The target is the DUF7678 domain-containing protein from Bacillota.

Target sequence: MWEKGSLLIEGTVVKYWVKHYEEPSEEYGIEGGRISKMELRIGGEVTLSYERGWGKEPEDEISQLAYAILMKKYN

Starting antibody Fv, with heavy chain (HC) and light chain (LC) each numbered sequentially: VH: QVQLVQSGAEVKKPGASVKVSCKAFGYTFTDYGMHWVRQAPGQGLEWVGWIRINNGNTNYAQKFQGRVTMTRDTSISTAYMELSRLRSDDTAVYYCARNMQGYDSFAIWGQGTMVTVSS VL: DIQMTQSPSSVSASVGDRVTIACRASESVWDFLNWYQQRPGKAPQLLIYAASNLASGVPSRFSGSGSGTDFTLTINSLQPEDFATYYCQQDYSGPFTFGGGTKLEIK

Predicted complex (target, then binder):
């Protein structure tokens, strides 16, 4: 199941895409959870990508906060 | 009441720099980003870049990288765009625009600042 | 960069007409597509955000549709104040590029 949307964090729009399942996956899920894919964008630039494994880990504070919110909501 | 008010028109020679100001009214300045868009006479709209007001981080379109600097002064709710090494094809109206809450759509625009670069 | 192509570049229409303006992205922008109206000598104004949502204060005769690469702005029952230039813009990938514009003229 795909979810997409935007978060407003400290004046920054963070666009997100999350693919999640009803069941967790040790092999594919982030931390063995339900999220198999995640992407974040700020100002049109990718700041996080996970696709059954990390492509880009969040390195900025805003993306780290967005990640934490989405992990709590969907994972 | 939400309003963006820009500095007045500028006439510059090639090779000079210009700094346009954009003062925000009626909202919490640090809660939004500020984008800059230009429009050459008789032409369409061109995105220049944006600044994240709360921390000063910027993203610029590649064609302006190295020539544009975006800053802000949160104490006076003012954003700035400086364009250096001006050339005649930089002649345009320069707009500041604020995103709408939760989107990168430009809901609030300044009145525009005409910058004319003439040899 | 994502190129945004608008068609037609100009359209001539009468008050009361239905007008449709197309916008095509060179790659998928999902629903991250905005429409702006610009009257002569004025700053642009947001009409539609996220492909199909009306901005605050925009009359219901305006509507947006589409996703991915193909988008449409429709104006039902054209009014005199609608004669302006219309721009699409994607906000999926930086730079947030605009279409070339569509000038709507009175017939």
């Amino acid at each position: 199941m795909w979810e997409k949307g935007s978060l407003l964090i400290e004046g920054t729009v963070v666009k997100y895409w999350v693919k999640h399942y009803e069941e967790p996956s040790e092999e594919y899920g982030i931390e063995g959870g339900r999220i198999s894919k995640m992407e974040l964008r700020i100002g049109g630039e990718v700041t996080l990508s996970y696709e059954r494994g990390w492509g880009k880990e969040p390195e900025d504070e805003i993306s780290q906060l967005a990640y934490a919110i989405l992990m709590k909501k969907y994972n | 009441q939400v309003q963006l008010v820009q500095s007045g028109a500028e006439v510059k020679k090639p090779g000079a720099s210009v700094k346009v100001s954009c003062k925000a009214f009626g909202y919490t300045f640090t809660d939004y980003g500020m984008h800059w868009v230009r429009q050459a006479p008789g032409q369409g709209l061109e995105w220049v870049g944006w600044i994240r007001i709360n921390n000063g981080n910027t993203n610029y379109a590649q064609k302006f990288q190295g020539r544009v600097t975006m800053t802000r002064d949160t104490s006076i709710s003012t954003a700035y765009m400086e364009l250096s090494r001006l050339r005649s094809d930089d002649t345009a109206v320069y707009y500041c625009a604020r995103n709408m809450q939760g989107y990168d759509s430009f809901a609030i625009w300044g009145q525009g600042t005409m910058v004319t670069v003439s040899s | 960069d994502i190129q945004m192509t608008q068609s037609p570049s100009s359209v001539s229409a009468s008050v009361g007409d239905r007008v449709t303006i197309a916008c095509r992205a060179s790659e998928s922008v999902w629903d991250f597509l905005n429409w702006y109206q610009q009257r002569p000598g004025k700053a642009p104004q947001l009409l539609i955000y996220a492909a199909s949502n009306l901005a605050s204060g925009v009359p219901s005769r305006f509507s947006g549709s589409g996703s991915g690469t193909d988008f449409t702005l429709t104006i039902n029952s054209l009014q005199p104040e609608d004669f302006a230039t219309y721009y699409c813009q994607q906000d999926y990938s930086g730079p947030f590029t605009f279409g070339g514009g569509t000038k709507l003229e009175i017939k």

All structures and binding outcomes described here were computed, not measured.

## Mutant 1: LC Y92F

LC Y92F gave a much poorer predicted binder than the starting sequence, which remained the parent sequence. LC Tyr92 had rested against target Trp17 and Arg41, hydrogen bonding to Arg41 through both backbone and side chain. Losing the hydroxyl may have mattered in this background, but the mutant had no reliable pose to confirm it.

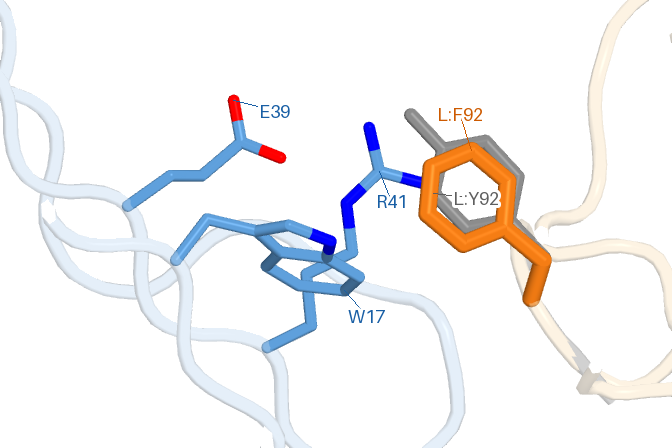
LC Y92F, with the old side chain in gray, the new one in orange and target Trp17, Glu39 and Arg41 in blue. These views use one predicted model apiece and draw its polar contacts as dashes; some don't hold up in repeat predictions, and the text doesn't count them.

## Mutant 2: HC N54F

With HC N54F, predicted binding was essentially unchanged, and the substitution was not kept. In CDR-H2, Asn54 had hydrogen bonded to the backbone of target Glu10, a loop residue. Phenylalanine lay against Glu10 instead, apparently an even trade.

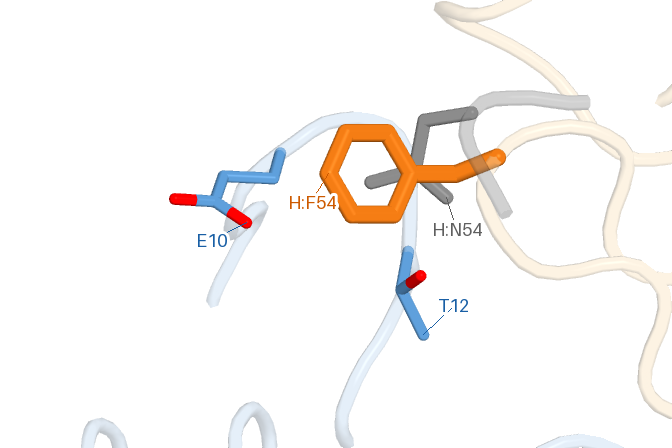
HC N54F beside target Glu10 and Thr12.

## Mutant 3: HC D31S + Q101A, LC F32D + Y92F

HC D31S + Q101A with LC F32D + Y92F made a better predicted binder, which became the parent sequence. In CDR-L1, Phe32 had packed against target Lys15 and Trp17. Asp32 kept the Lys15 contact and formed salt bridges to target Lys4 and Lys15, a good chemical match for these basic strand residues.

LC Phe92 retained its packing with target Trp17 and Arg41 and its backbone hydrogen bond, so the hydroxyl was dispensable here. HC Ala101 gave up the glutamine's contact with target Leu8, while HC position 31 only grazed target Gly11 before and after. The salt bridges are a plausible source of the gain, but LC F32D was never tested alone.

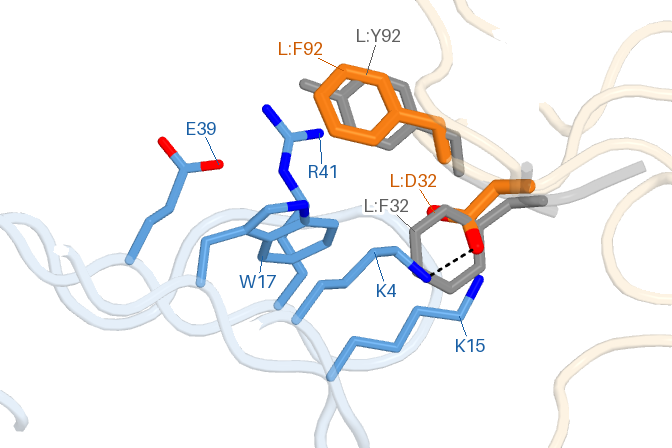
LC Y92F + F32D with target Lys4, Lys15, Trp17, Glu39 and Arg41.

## Mutant 4: HC N54F

On the new parent sequence, HC N54F yielded a poorer predicted binder and was dropped. HC Asn54 had been only lightly in touch with target Glu10. The mutant sat in a shifted pose, where Phe54 met target Lys56 and HC Arg52 lost its packing against target Ile42. The new contact apparently did not repay the rearrangement.

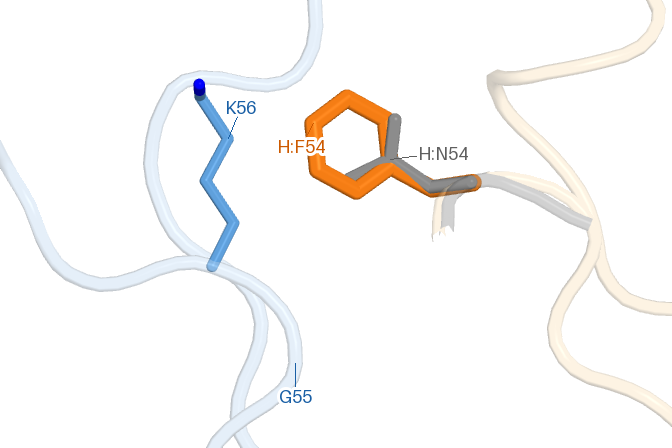
HC N54F near target Gly55 and Lys56, with the old binder overlaid on the new pose.

## Mutant 5: HC Y32W + G102I, LC G94D + F96A

Combining HC Y32W + G102I with LC G94D + F96A produced a much poorer predicted binder, which was discarded. In the parent sequence, the backbones of HC Gly102 and LC Gly94 hydrogen bonded to target Ser6 and Gly44, respectively. LC Phe96 covered target Gly43 and Gly44, and HC Tyr32 brushed target Gly11. The mutant could not be placed with confidence. A disturbed fit at the target's two glycines is one possible cause, though no single substitution can be blamed.

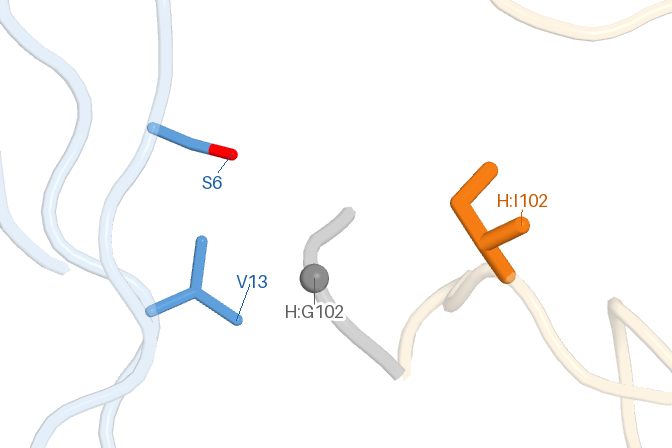
HC G102I near target Ser6 and Val13, with the mutant overlaid on the earlier pose.

## Mutant 6: LC F96H

The LC F96H mutant was a far poorer predicted binder, so phenylalanine stayed. Its ring, in CDR-L3, had lain on target Gly43 and Gly44, whose lack of side chains leaves the backbone open to close packing. Histidine is smaller and more polar and probably suited that surface less well, although no dependable pose emerged.

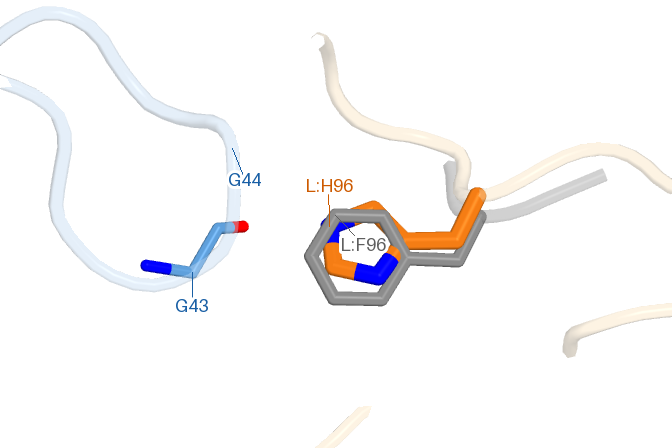
LC F96H beside target Gly43 and Gly44.

## Mutant 7: HC Y32N + W50F + N54K, LC D91Y

HC Y32N + W50F + N54K together with LC D91Y resulted in a much poorer predicted binder, and none was retained. LC Asp91 had held target Lys15 through a salt bridge and a backbone hydrogen bond, and HC Trp50 had packed against target Ile42 and Gly43. HC Tyr32 and Asn54 made only marginal contact. Removing the charge or shrinking the tryptophan ring could each have been costly, but the mutant gave no trustworthy pose and the effects cannot be separated.

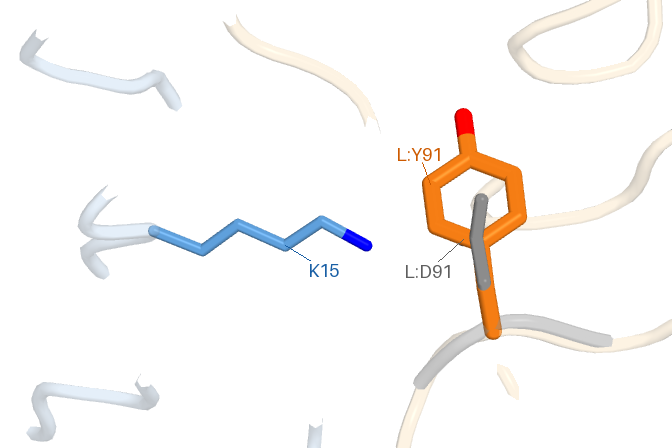
LC D91Y near target Lys15, with the mutant overlaid on the earlier pose.

## Mutant 8: HC G102Y

HC G102Y gave a better predicted binder and was carried into the parent sequence. This CDR-H3 position kept its backbone hydrogen bond to target Ser6, while the new ring packed against target Leu7 and Leu8 on the same strand. Covering this nonpolar patch, which glycine could not reach, likely outweighed the loss of packing between HC Asp104 and target Lys15.

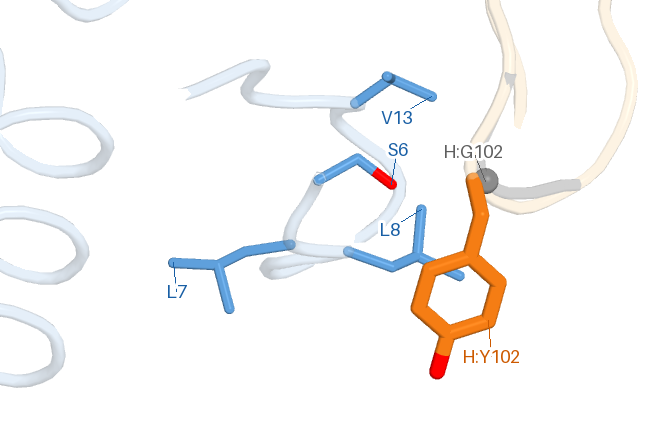
HC G102Y with target Ser6, Leu7, Leu8 and Val13.

## Mutant 9: HC Y32V + W50Y + Y103L, LC G94A

The mutant carrying HC Y32V + W50Y + Y103L and LC G94A was a far poorer predicted binder and was set aside. HC Tyr32 and Tyr103 had scarcely reached target Gly11 and Val13, whereas HC Trp50 and LC Gly94 had engaged the target from Ile42 to Gly44. That makes the latter pair the likelier cause, but with four substitutions and no reliable pose, this remains an inference.

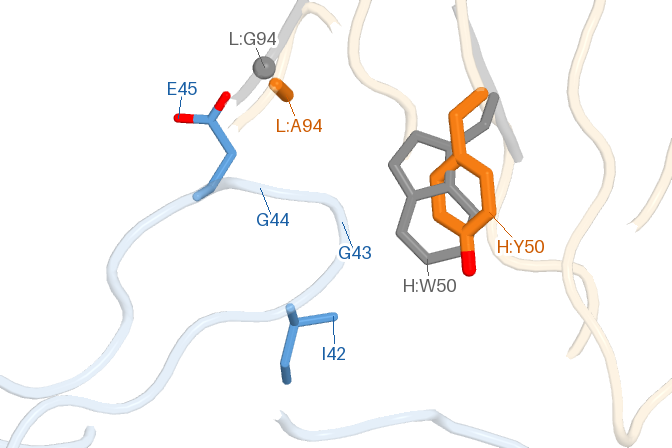
LC G94A and HC W50Y near target Ile42, Gly43, Gly44 and Glu45, with the mutant overlaid on the earlier pose.

## Mutant 10: HC D104S

HC D104S made the antibody a poorer predicted binder, and aspartate was retained. HC Asp104 had formed a salt bridge with target Lys15, while the neutral serine only skimmed target Val13 and Lys15. The charge therefore seemed useful even with two LC aspartates serving the same lysine.

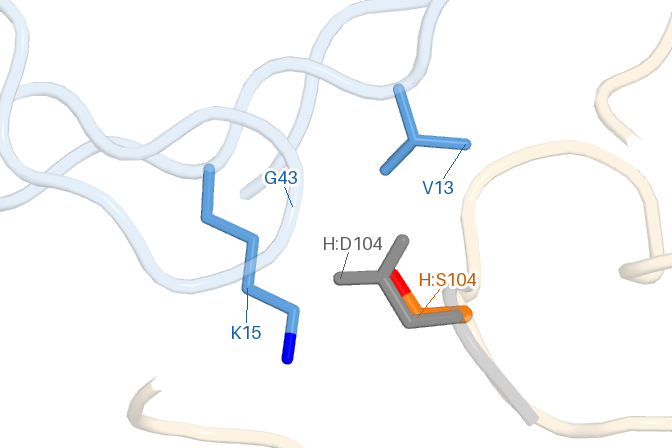
HC D104S with target Val13, Lys15 and Gly43.

## Mutant 11: LC F96T

LC F96T led to a much poorer predicted binder and was rejected. The complex could no longer be modelled with confidence. A short, branched threonine presumably could not cover target Gly43 and Gly44 as phenylalanine had. Together with the histidine result, this suggested a need for a broad, nonpolar face.

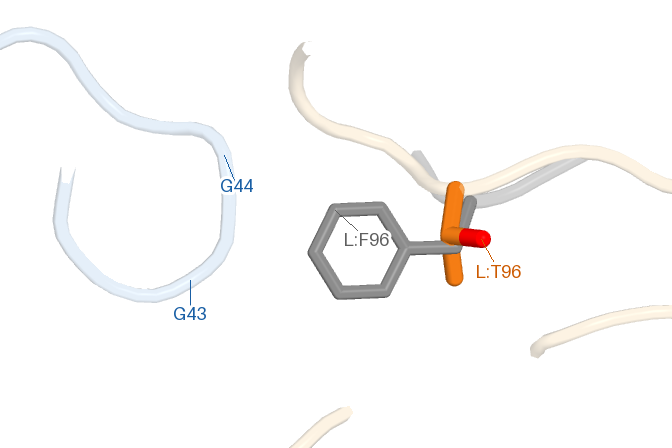
LC F96T near target Gly43 and Gly44, with the mutant overlaid on the earlier pose.

## Mutant 12: HC R52I

HC R52I produced a better predicted binder, which took over as the parent sequence. In CDR-H2, Arg52 had packed against target Ile42. Isoleucine made only glancing contact with target Thr12 and Ile42, while nearby HC Asn54 gained packing against target Glu10. The direct contacts do not explain the gain, though a compact nonpolar residue may have let the loop settle more favorably.

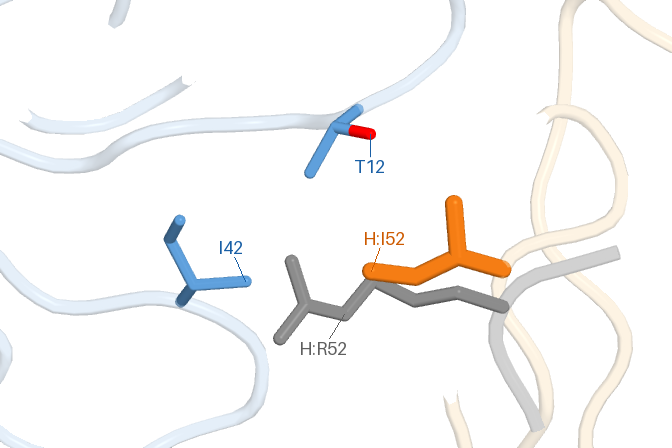
HC R52I beside target Thr12 and Ile42.

## Mutant 13: HC Y103W, LC W30Q + F92L + G94N

With HC Y103W and LC W30Q + F92L + G94N, the antibody was a much poorer predicted binder, and the parent sequence stood. LC Trp30 had packed against target Lys4 and Trp17; Gln30 hydrogen bonded to both but packed only against Trp17. LC Leu92 preserved the phenylalanine's contacts. LC Asn94 kept the backbone bond to target Gly44, adding packing there and at Glu45, plus a hydrogen bond to Glu45. HC position 103 still hardly met target Val13.

Elsewhere, HC Ile52 and Asp104 gained packing against target Thr12 and Val13, respectively, and LC Asp32 lost its packing against target Lys15. These contacts do not readily explain so large a drop. Possibly the new polar bonds could not replace the aromatic rings around target Trp17.

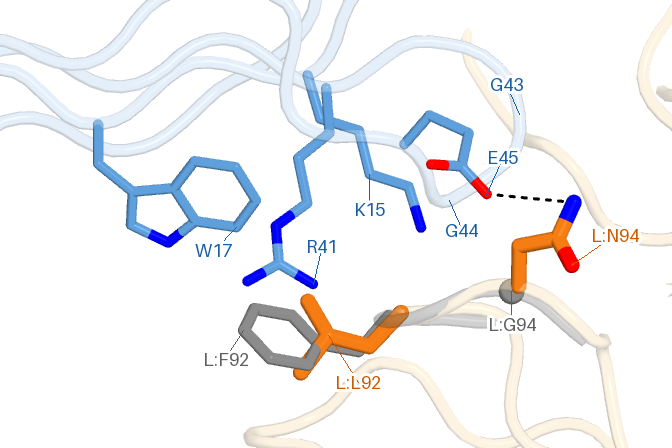
LC F92L + G94N with target Lys15, Trp17, Arg41, Gly43, Gly44 and Glu45.

## Mutant 14: HC I52T

HC I52T gave a far poorer predicted binder and was not adopted. Threonine kept the faint contact with target Thr12 and lost the one with Ile42, too small a change to account for the result. Since isoleucine outperformed both arginine and threonine, the site may favor nonpolar character.

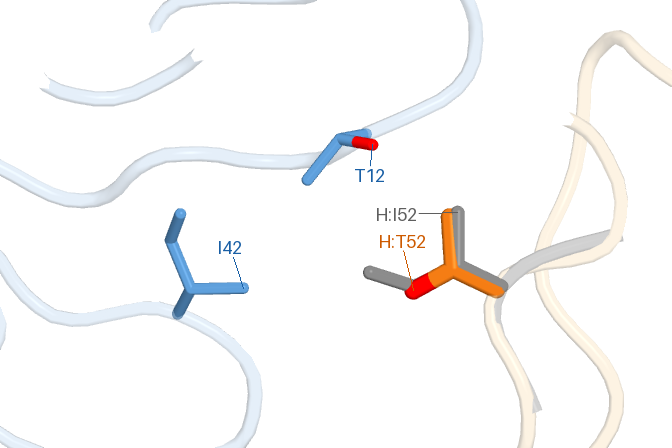
HC I52T beside target Thr12 and Ile42.

## Mutant 15: HC N54F

In this background, HC N54F was neither a better nor a poorer predicted binder, and asparagine stayed. HC Asn54 had both packed against target Glu10 and hydrogen bonded to its backbone. Phenylalanine kept only the packing, its larger surface perhaps offsetting the lost bond.

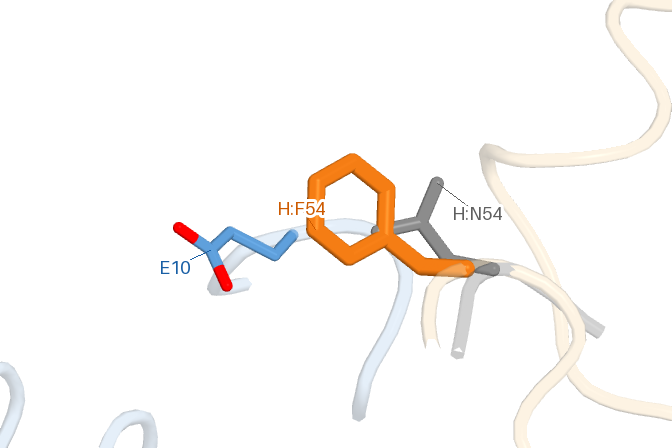
HC N54F beside target Glu10.

## Mutant 16: HC M100Q

HC M100Q left predicted binding about level and was not carried forward. Methionine and glutamine alike only grazed target Val13, so this CDR-H3 side chain probably contributed little to the interface.

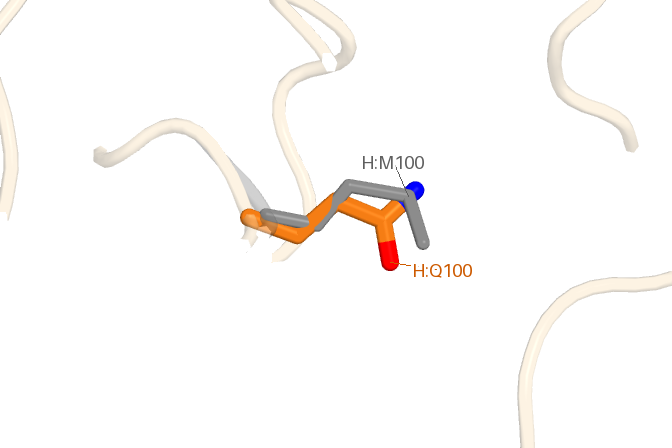
HC M100Q, with no target residue close enough to be drawn.

## Mutant 17: HC N99E

The HC N99E mutant was a much poorer predicted binder and was discarded. Both residues made minimal contact with target Val13, so the contacts offer no explanation. A new charge at the base of CDR-H3 might have unsettled the loop.

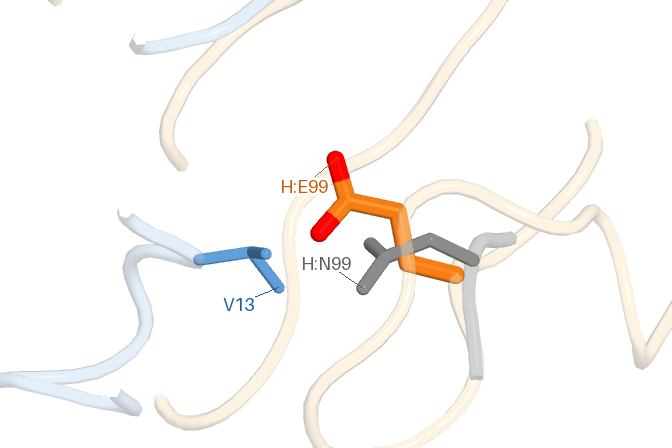
HC N99E near target Val13.

## Mutant 18: HC A107G

HC A107G gave a comparable predicted binder, leaving the parent sequence in place. Neither residue had a consistent contact with the target, and removing the methyl group seemed to matter little.

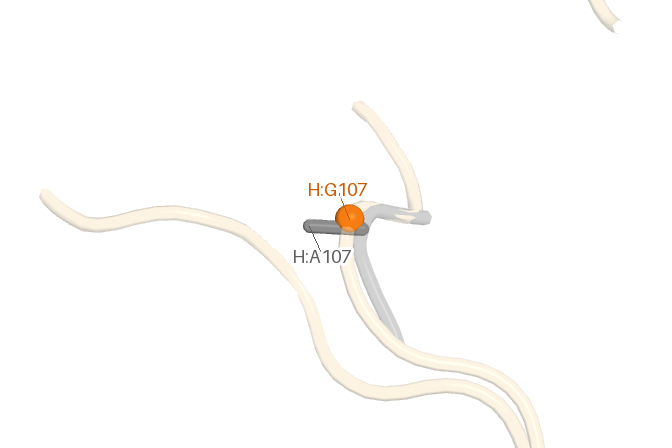
HC A107G, with no target residue close enough to be drawn.

## The final design and what the predictions favor

The best design carried HC D31S + R52I + Q101A + G102Y and LC F32D + Y92F, and was a far better predicted binder than the starting antibody.

Final sequence: VH: QVQLVQSGAEVKKPGASVKVSCKAFGYTFTSYGMHWVRQAPGQGLEWVGWIIINNGNTNYAQKFQGRVTMTRDTSISTAYMELSRLRSDDTAVYYCARNMAYYDSFAIWGQGTMVTVSS VL: DIQMTQSPSSVSASVGDRVTIACRASESVWDDLNWYQQRPGKAPQLLIYAASNLASGVPSRFSGSGSGTDFTLTINSLQPEDFATYYCQQDFSGPFTFGGGTKLEIK

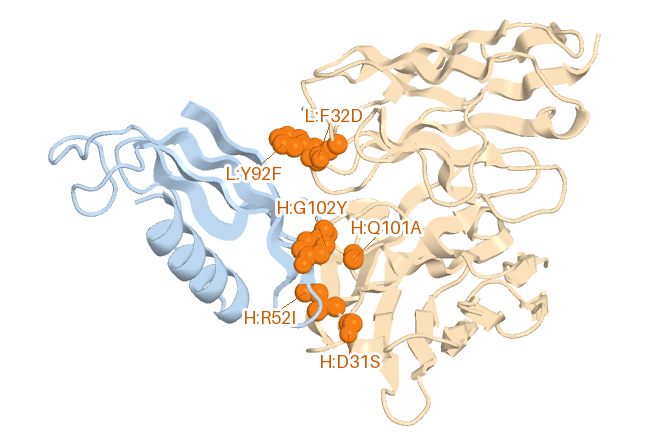
The whole final complex, with the target in pale blue, the binder in pale orange and the side chains that differ from the start as orange spheres.

The predictions favored acidic side chains facing the target's lysines: LC Asp31 and Asp32 at Lys4, and LC Asp32, LC Asp91 and HC Asp104 at Lys15. Aromatic residues supplied most of the packing, with LC Trp30 and Phe92 around target Trp17, HC Tyr102 on target Leu7 and Leu8, HC Trp50 on target Ile42 and Gly43, and LC Phe96 on target Gly43 and Gly44. Backbone hydrogen bonds from HC Tyr102 and LC Asp91, Phe92 and Gly94 accompanied this packing, and HC Asn54 bonded to the backbone of target Glu10.

Single substitutions gave the clearest support for phenylalanine at LC 96, tyrosine at HC 102, aspartate at HC 104 and isoleucine at HC 52. The case for keeping HC Trp50 and LC Trp30, Asp91 and Gly94 was weaker, since they were changed only in combinations. The predictions argued against smaller or more polar residues at LC 96, removing the charge at HC 104, threonine at HC 52 and glutamate at HC 99, and they showed no benefit from phenylalanine at HC 54.